Target, the UPF0111 protein PH0637 from Pyrococcus horikoshii: MIKMQVWKKLFAKSPFKPLIRHAEVVVQTVETLEKALDSWARGDYENMKEYAKKVDDLEDIADKIKSELRDSITSKLLMPVQRTDILEYLHMQDKIADAAEDTAKWLLIKRNLDSIPNDIKDIILKMGKESIKAAKLVYEAIKQLDNVLESGFAEKEIKKEYKIIKQIEEVESKIDGLDSKLMEIVFTSELDWKDGLYILNIARTLSNISDKAKDTAERIRVLMNK

Starting antibody Fv, numbered sequentially along each chain: VH: QVQLVQSGAEVKKPGASVKVSCETSGYTFTDYGISWVRQAPGHGLEWMGWISAYNGRTNYAQKLQGRVTMTTDTSTSTAYMELRSLRSDDTAVYYCARTSYLPGDWERFDYWGQGTLVTVSS VL: DIQMTQSPSSVSASVGDRVTITCRASQGISSYLAWFQHKPGKAPKLLIYKASTLESGVPSRFSGSGSGTDFTLTISSLQPEDFATYYCQQYNTFPYTFGQGTRLEIK

Predicted starting complex, target first:
């Protein structure tokens, strides 16, 4: 209840400032996932497990903020954008944290990675780095959307926004290429079928981070055209 | 500056065991692994196994599984390789090598010990 | 296990010659291949890792190329100190395996 007053006050300043606050926790979630991935690739199960638990905790915080923001949007708030557009954006942005938690859960399943070839580990790490970059670009994009609003939709600020959105699309395209390369290695190697499923599911959850980042960027295009 | 210094040559009878030491210096022992590689006379290099100095995890060549034990002592920054039930075809020069496991550099064998000749003869 | 096959088994060459040694993996190893130089009575010396990256302190006349299953070590202008046995090694998948070696001899 006390936080409802804080959120309403932020909405009064800008419809985008509460979304920026949620994005800060999403970035912390994906940055913590990067540490889990680094520990995982090195075979350091105990540190990986510690970071994976922190990813879960941060995702819970992001989900709680999402619920508080949803409850704080009332008909009495005057905003230059529709409530449904704000809620759709919030939903997509929160899914980034959900995908990061899914990745962390998959990392926990296998304690010994000796059966996983080094080329596969490196592709997974590259996918992780690019996915985290995509999530950080979403944070920059929502901050820039607030700048666009504050400038009165100045052309210079709109150009900056489209540049960030294009960078997100380029990162997502790069991840698609890495996923295709990984799939070829998994299906043309003598990797055990359980290890193959394990790796492909990790890759799927990493791809989902960038997919949700791209979906969130498309919501920024919608918010900016109104 | 990075050095790996191995124990001296040994002569053993078939059925005996040998334990070769590899004392390291010039780097943080627990940041790397140690691989063991041997070369029998007239043959090429053969990877025997690996041990993590960080957590003691091992991976042995299947040919040697059950006969080899690799250990570390972090207080002395020393790795050990013990080969049991020795046969005449175990006569070889035994090397330890530092292995990197940084992303992108997985298991690069950048620094090697001087080698230890183990002769197995009746 | 991934088998590594080197070619040729030996080569005779003169100082100043360009020498090429090949290595083939029985399965794809991406770029996880290293080249070593080994002289009698000495430890093996890492020359190249990740198929094409020159180890620090190794002369630039050494170069590596390849990816997947086919790899090449090239010495662009042979020096007297380069007469040795050369090994490739895959380090993608346990067990890590070496080629049988290529002996480089002075003509």
């Amino acid at each position: 209840m006390i936080k409802m007053q804080v959120w309403k006050k932020l909405f009064a300043k800008s419809p985008f400032k509460p979304l920026i606050r949620h994005a800060e926790v999403v970035v912390q979630t994906v940055e913590t996932l990067e540490k889990a991935l680094d520990s995982w690739a090195r075979g350091d199960y105990e540190n990986m497990k510690e970071y994976a638990k922190k990813v879960d905790d941060l995702e819970d915080i992001a989900d709680k903020i999402k619920s508080e923001l949803r409850d704080s949007i009332t008909s009495k708030l005057l905003m230059p954008v529709q409530r449904t557009d704000i809620l759709e954006y919030l939903h997509m942005q929160d899914k980034i944290a959900d995908a990061a938690e899914d990745t962390a859960k998959w990392l926990l399943i296998k304690r010994n990675l000796d059966s996983i070839p080094n080329d596969i580990k490196d592709i997974i790490l590259k996918m992780g780095k690019e996915s985290i970059k995509a999530a950080k670009l979403v944070y920059e994009a929502i901050k820039q959307l607030d700048n666009v609003l504050e400038s009165g939709f100045a052309e210079k600020e709109i150009k900056k926004e489209y540049k960030i959105i294009k960078q997100i699309e380029e990162v997502e395209s790069k991840i698609d290429g890495l996923d295709s390369k990984l799939m070829e290695i998994v299906f043309t190697s003598e990797l055990d079928w359980k290890d193959g499923l394990y790796i492909l599911n990790i890759a799927r959850t990493l791809s989902n981070i960038s997919d949700k980042a791209k979906d969130t960027a498309e919501r920024i295009r919608v918010l900016m055209n109104k | 500056q990075v050095q790996l210094v191995q124990s001296g040559a040994e002569v053993k009878k078939p059925g005996a065991s040998v334990k070769v030491s590899c004392e390291t210096s010039g780097y943080t022992f627990t940041d790397y692994g140690i691989s063991w590689v041997r070369q029998a006379p007239g043959h090429g290099l053969e990877w025997m196994g690996w041990i993590s100095a960080y957590n003691g995890r091992t991976n042995y060549a299947q040919k040697l599984q059950g006969r080899v034990t690799m250990t570390t002592d972090t207080s002395t920054s020393t790795a050990y390789m013990e080969l049991r039930s020795l046969r005449s075809d175990d006569t070889a020069v035994y090397y330890c090598a530092r292995t990197s496991y940084l992303p992108g550099d997985w298991e690069r064998f950048d620094y090697w010990g001087q080698g230890t000749l183990v002769t197995v003869s009746s | 296990d991934i088998q590594m096959t080197q070619s040729p088994s030996s080569v005779s060459a003169s100082v100043g010659d360009r020498v090429t040694i090949t290595c083939r993996a029985s399965q794809g190893i991406s770029s996880y291949l290293a080249w070593f130089q080994h002289k009698p009575g000495k430890a093996p010396k890492l020359l190249i890792y990740k198929a094409s990256t020159l180890e620090s302190g190794v002369p630039s006349r050494f170069s590596g190329s390849g990816s997947g299953t086919d790899f090449t070590l090239t010495i662009s202008s042979l020096q007297p100190e380069d007469f040795a046995t050369y090994y490739c090694q895959q380090y993608n998948t346990f067990p890590y395996t070496f080629g049988q070696g290529t002996r480089l001899e002075i003509k």

The site was a largely acidic patch of helix and loop, centred on target N118, D119 and D122. Heavy-chain W106 and light-chain Y32 packed against this centre, surrounded by hydrogen bonds. Target R42, D44, D114, P117, L125 and E190 lay around it. All structures and outcomes here were computed rather than measured, with effects on binding inferred from models of the complex.

Round 1 tried heavy-chain G104→K + light-chain N92→L. The glycine backbone had hydrogen-bonded to target D122, while the asparagine, in CDR-L3, had bonded to the backbones of target N118 and D119 and to the D119 side chain. The result was a large predicted loss, and the antibody could no longer be placed reliably. Leucine cannot supply asparagine's side-chain hydrogen bonds, and lysine may have crowded CDR-H3, but the two effects were not separated.

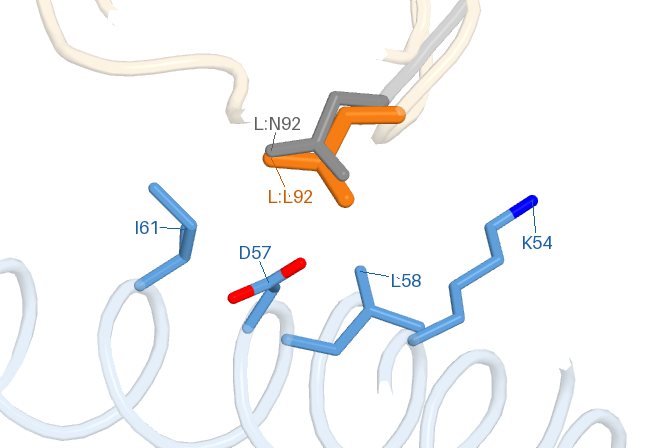
Light-chain N92→L near target K54, D57, L58 and I61, with the earlier binder overlaid on the new pose (old side chain gray, new orange, target blue). In every panel, a dashed line is a polar contact in that particular model; the text counts only contacts that most of the models share.

Round 2 made heavy-chain L102→Y + E107→V in CDR-H3 of the starting design. L102 had lacked a consistent partner, and E107 had only grazed target N118. Predicted binding was essentially unchanged, so the pair was dropped. The tyrosine rested against target R42 and the valine still grazed N118, while heavy-chain W106 lost its packing with target A41, perhaps cancelling any benefit.

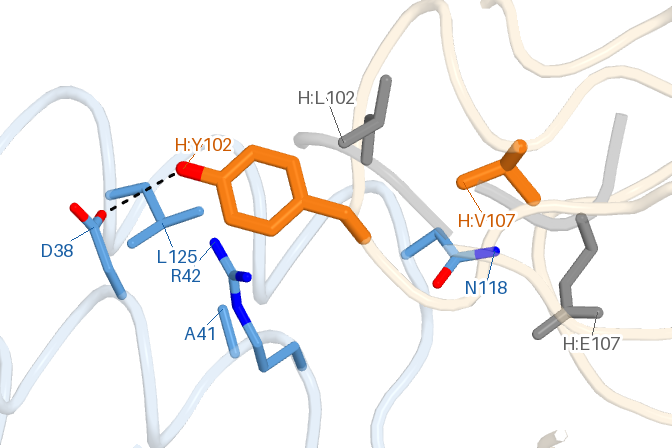
Heavy-chain L102→Y + E107→V with target A41, R42, N118 and L125.

Round 3 combined heavy-chain R57→Y + light-chain Y32→N. The arginine had formed a salt bridge with target D114. The tyrosine had lain across target N118, D119 and D122, hydrogen-bonding to the last. A large predicted loss followed, with no dependable binding pose. Removing a complementary charge and a broad aromatic contact together was probably too costly, though either could have dominated.

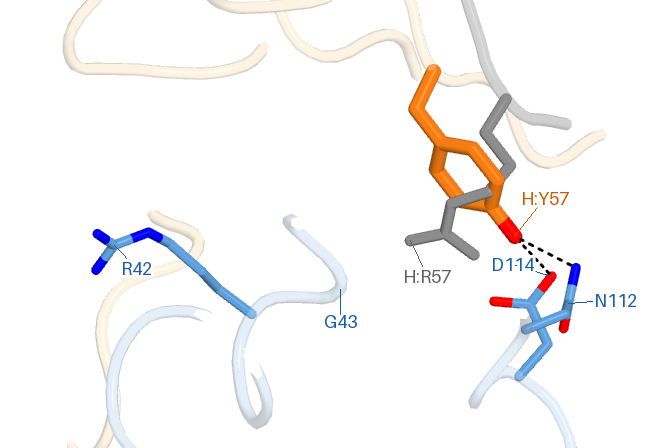
Heavy-chain R57→Y with target R42, G43, N112 and D114.

Round 4 tried heavy-chain L102→E + E107→V, again replacing the unengaged leucine and the glutamate that brushed target N118. This brought a predicted gain and became the working design. The new glutamate formed a salt bridge with target R42, while the valine stayed marginal. Since round 2 had carried the same valine, the comparison favored glutamate over tyrosine at this position, plausibly through charge pairing. The valine's own contribution remained unknown.

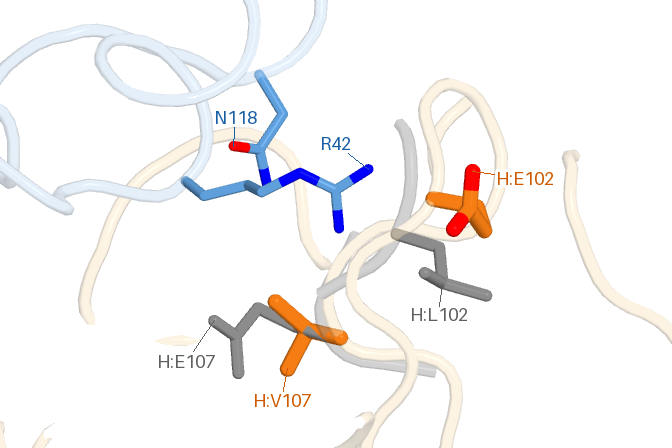
Heavy-chain L102→E + E107→V with target R42 and N118.

Round 5 introduced heavy-chain Y101→E + G104→N with light-chain Y32→L + N92→H. Y101 had lightly touched target R42, G104 and Y32 had bonded to target D122, and N92 had held target N118 and D119. The predicted loss was large, and no trustworthy pose emerged. Disruption of the central hydrogen bonds was a likely cause, although no single edit could be blamed.

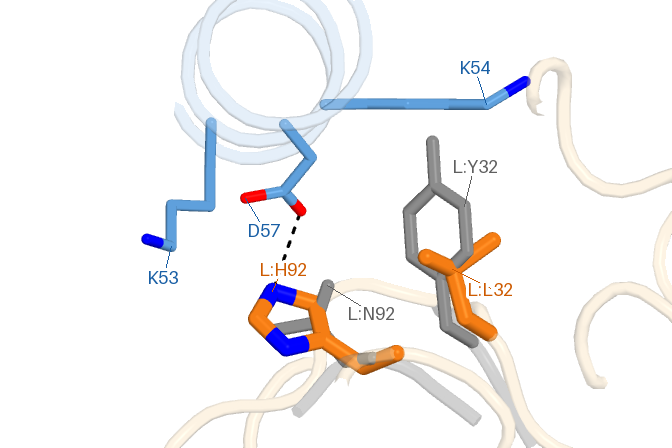
Light-chain N92→H + Y32→L near target K53, K54 and D57, with the earlier binder overlaid on the new pose.

Round 6 made heavy-chain Y54→S with light-chain S30→N + N92→Q + Y96→L. In the working design, Y54 had packed against target D44 and bonded to target N47. S30 had bonded to target D119, N92 had gripped target N118 and D119, and Y96 had skimmed N118. Together the edits produced a large predicted loss.

The new serine and leucine made no lasting contact, and light-chain N30 touched D119 without a hydrogen bond. Light-chain Q92 kept much of the network and reached target P117, but lost the side-chain bond to the N118 backbone. Elsewhere, the heavy chain gained bonds to target G43 and N112 while losing the R42 salt bridge and packing on L125 and K121, suggesting that the whole interface had shifted.

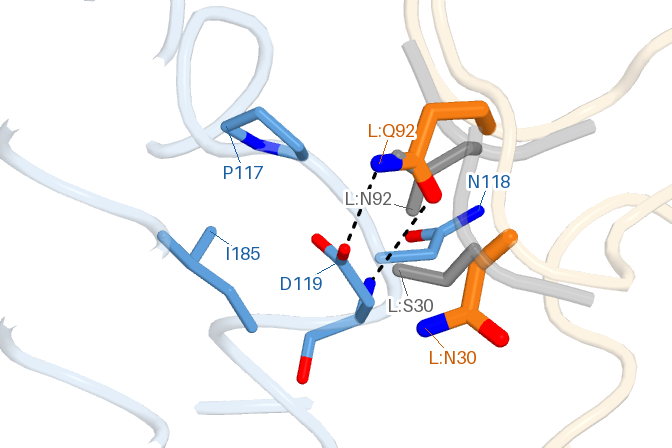
Light-chain N92→Q + S30→N with target P117, N118, D119 and I185.

Round 7 joined heavy-chain E102→L to light-chain G28→S + T93→W + F94→Y. E102 had paired with target R42, G28 had been unengaged, and T93 and F94 had only brushed target P117 and D114, respectively. A predicted gain carried all four into the working design. The tryptophan packed against target P117, S189 and L191, and the tyrosine against D114. The serine found no partner, and the restored leucine scarcely reached R42. Fuller aromatic packing by CDR-L3 probably outweighed the surrendered salt bridge, though no edit was isolated.

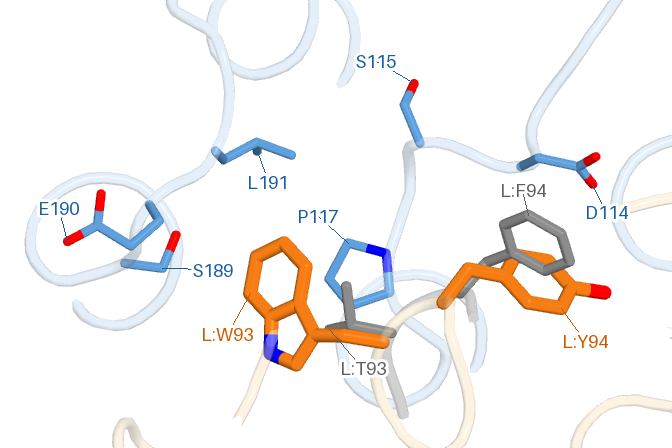
Light-chain T93→W + F94→Y with target D114, P117, S189 and L191.

Round 8 tested light-chain S30→N + W93→Y. The serine had hydrogen-bonded to target D119, and the tryptophan had covered target P117, S189 and L191. The prediction stayed about level, and the working design was retained. Asparagine kept only packing with D119, and tyrosine only the P117 contact. Heavy-chain packing was gained at target D114 and R42 and lost at D44. The tryptophan's longer reach therefore seemed dispensable.

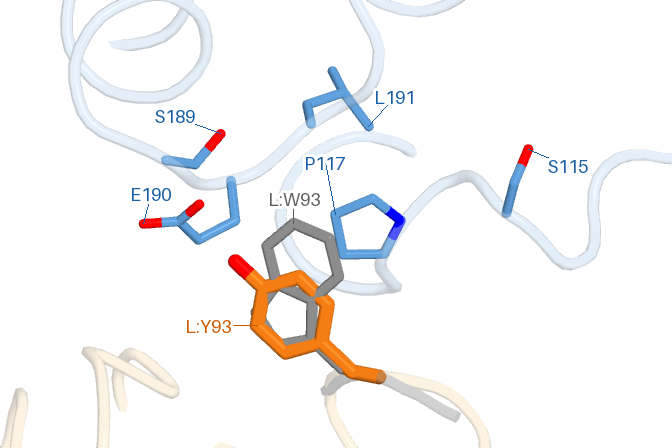
Light-chain W93→Y with target P117, S189, E190 and L191.

Round 9 paired heavy-chain G56→K + light-chain W93→Y. The CDR-H2 glycine had made no regular contact, whereas the tryptophan had spanned target P117, S189 and L191. There was a slight predicted gain, and both edits entered the working design. Tyrosine again kept P117, and lysine engaged nothing consistently. A positive charge might suit this acidic surface, but the contacts did not explain the gain.

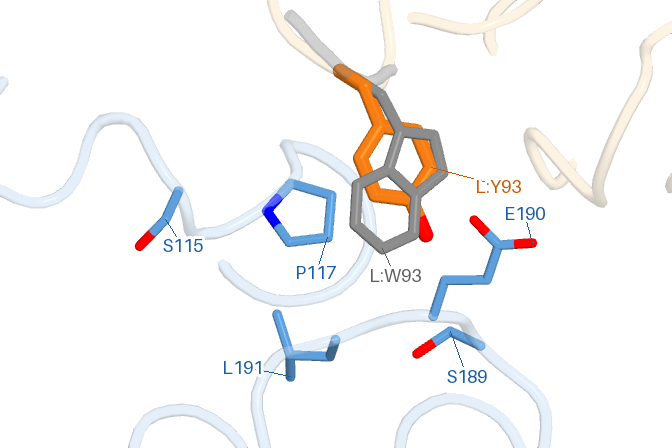
Light-chain W93→Y beside target S115, P117, S189 and L191.

Round 10 made heavy-chain S52→R + K56→G, at two CDR-H2 positions without stable target contacts. The pair gave a slight predicted loss and was set aside. The arginine just reached target R42, and light-chain Y96 lost its hydrogen bond to target N118. That loss, or repulsion between the arginines, may have contributed.

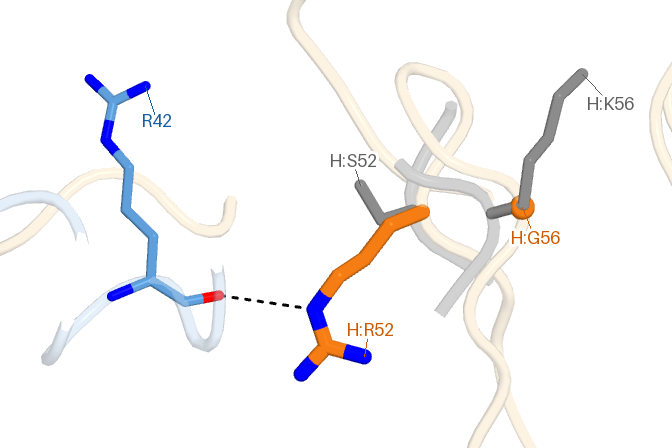
Heavy-chain S52→R + K56→G with target R42.

Round 11 tried heavy-chain K56→G + light-chain S31→D, where neither old residue had held the target. No appreciable gain or loss was predicted, and the working design stood. The replacements were equally unengaged, suggesting that any benefit from the lysine was small.

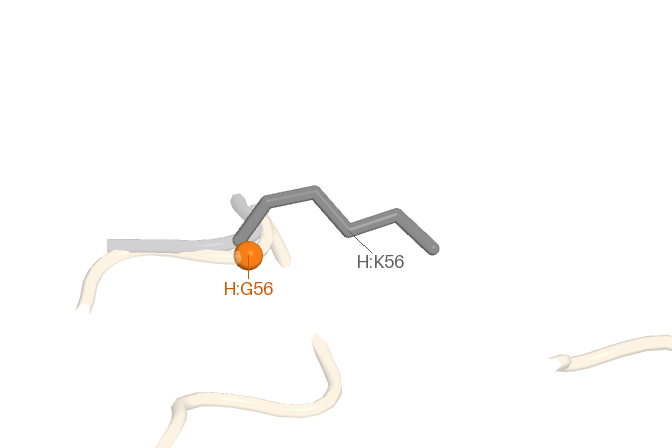
Heavy-chain K56→G, with no target residue near enough to draw.

Round 12 combined heavy-chain T30→D with light-chain S28→R + S31→D, all at positions lacking a regular target partner. Predicted binding hardly moved, so none was kept. The new charges also found no partners and probably lay too far out to matter.

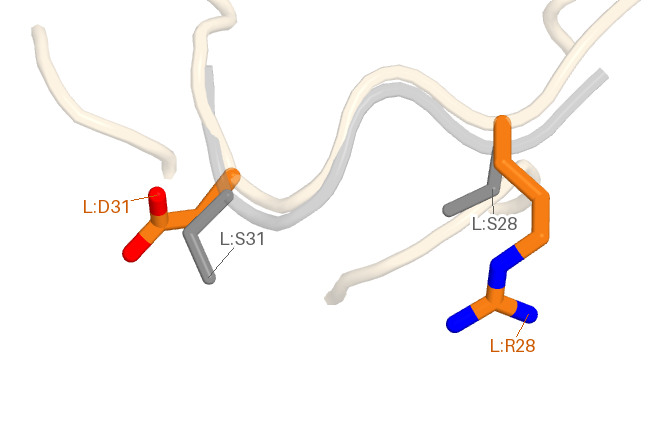
Light-chain S28→R + S31→D, with no target residue within drawing range.

Round 13 introduced heavy-chain Y54→H with light-chain S30→Y + N92→T. Each old residue had hydrogen-bonded to the target: Y54 to D44, S30 to D119, and N92 to N118 and D119. The design suffered a large predicted loss, and its placement became uncertain. Threonine may have been too short to reproduce the asparagine's bonds, and tyrosine too bulky beside D119, but there were no reliable contacts to confirm either idea.

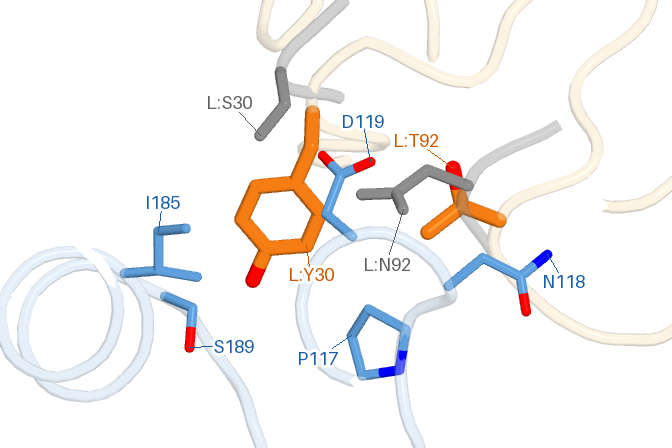
Light-chain S30→Y + N92→T with target P117, N118, D119 and I185.

Round 14 made heavy-chain K56→G with light-chain S28→R + S31→E, replacing residues that had no persistent contact. The predicted effect was neutral, leaving the working design in place. Only the arginine reached the target, glancing off I185, apparently too lightly to help.

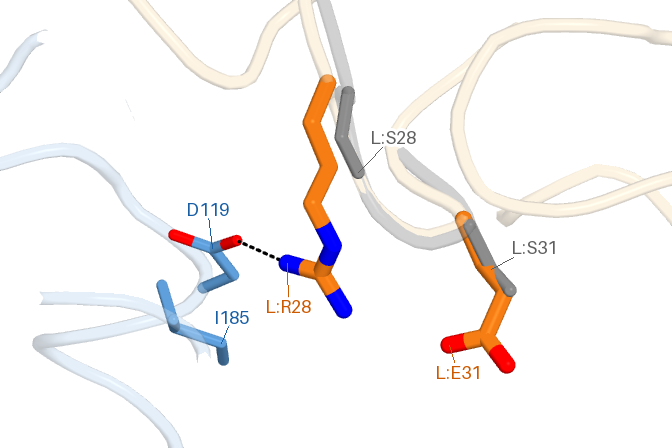
Light-chain S28→R + S31→E with target D119 and I185.

The best design overall was the one from round 9: VH: QVQLVQSGAEVKKPGASVKVSCETSGYTFTDYGISWVRQAPGHGLEWMGWISAYNKRTNYAQKLQGRVTMTTDTSTSTAYMELRSLRSDDTAVYYCARTSYLPGDWVRFDYWGQGTLVTVSS VL: DIQMTQSPSSVSASVGDRVTITCRASQSISSYLAWFQHKPGKAPKLLIYKASTLESGVPSRFSGSGSGTDFTLTISSLQPEDFATYYCQQYNYYPYTFGQGTRLEIK

It carried heavy-chain G56→K + E107→V and light-chain G28→S + T93→Y + F94→Y. Its interface was confidently modelled, and its predicted gain over the start was large.

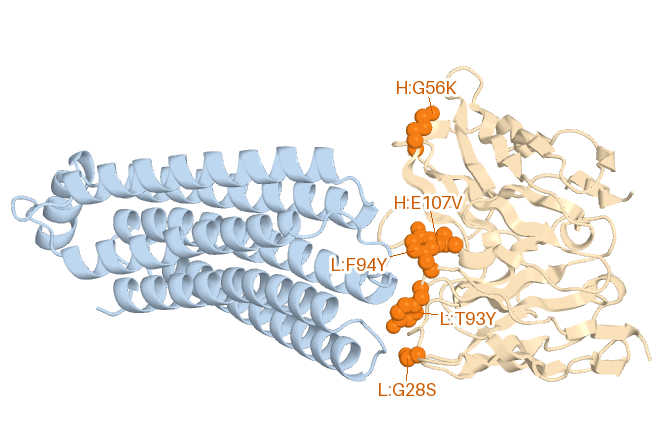
The final complex, with the target pale blue, the binder pale orange and side chains that differ from the start as orange spheres.

The predictions favored a binder that preserved its hold on target N118, D119 and D122. That meant an asparagine at light-chain 92, a small hydrogen-bonding serine at light-chain 30, aromatics at light-chain 32 and 96 and heavy-chain 106, and glycine at heavy-chain 104. Heavy-chain R57 and N59 secured target D114, and heavy-chain Y54 bonded to target D44. These preferences rested on contacts and grouped edits, and heavy-chain W106 and N59 were never varied.

Room for improvement lay at the rim. The models favored aromatics at light-chain 93 and 94, against target P117 and D114, with either tyrosine or tryptophan serving at 93. Target R42 accepted a salt bridge from heavy-chain E102, although the final design met it with packing from heavy-chain Y101 and L102. Charges without a partner offered little. The main thing to avoid was replacing several established contacts at once: every large predicted loss did so, and each included light-chain N92 or Y32.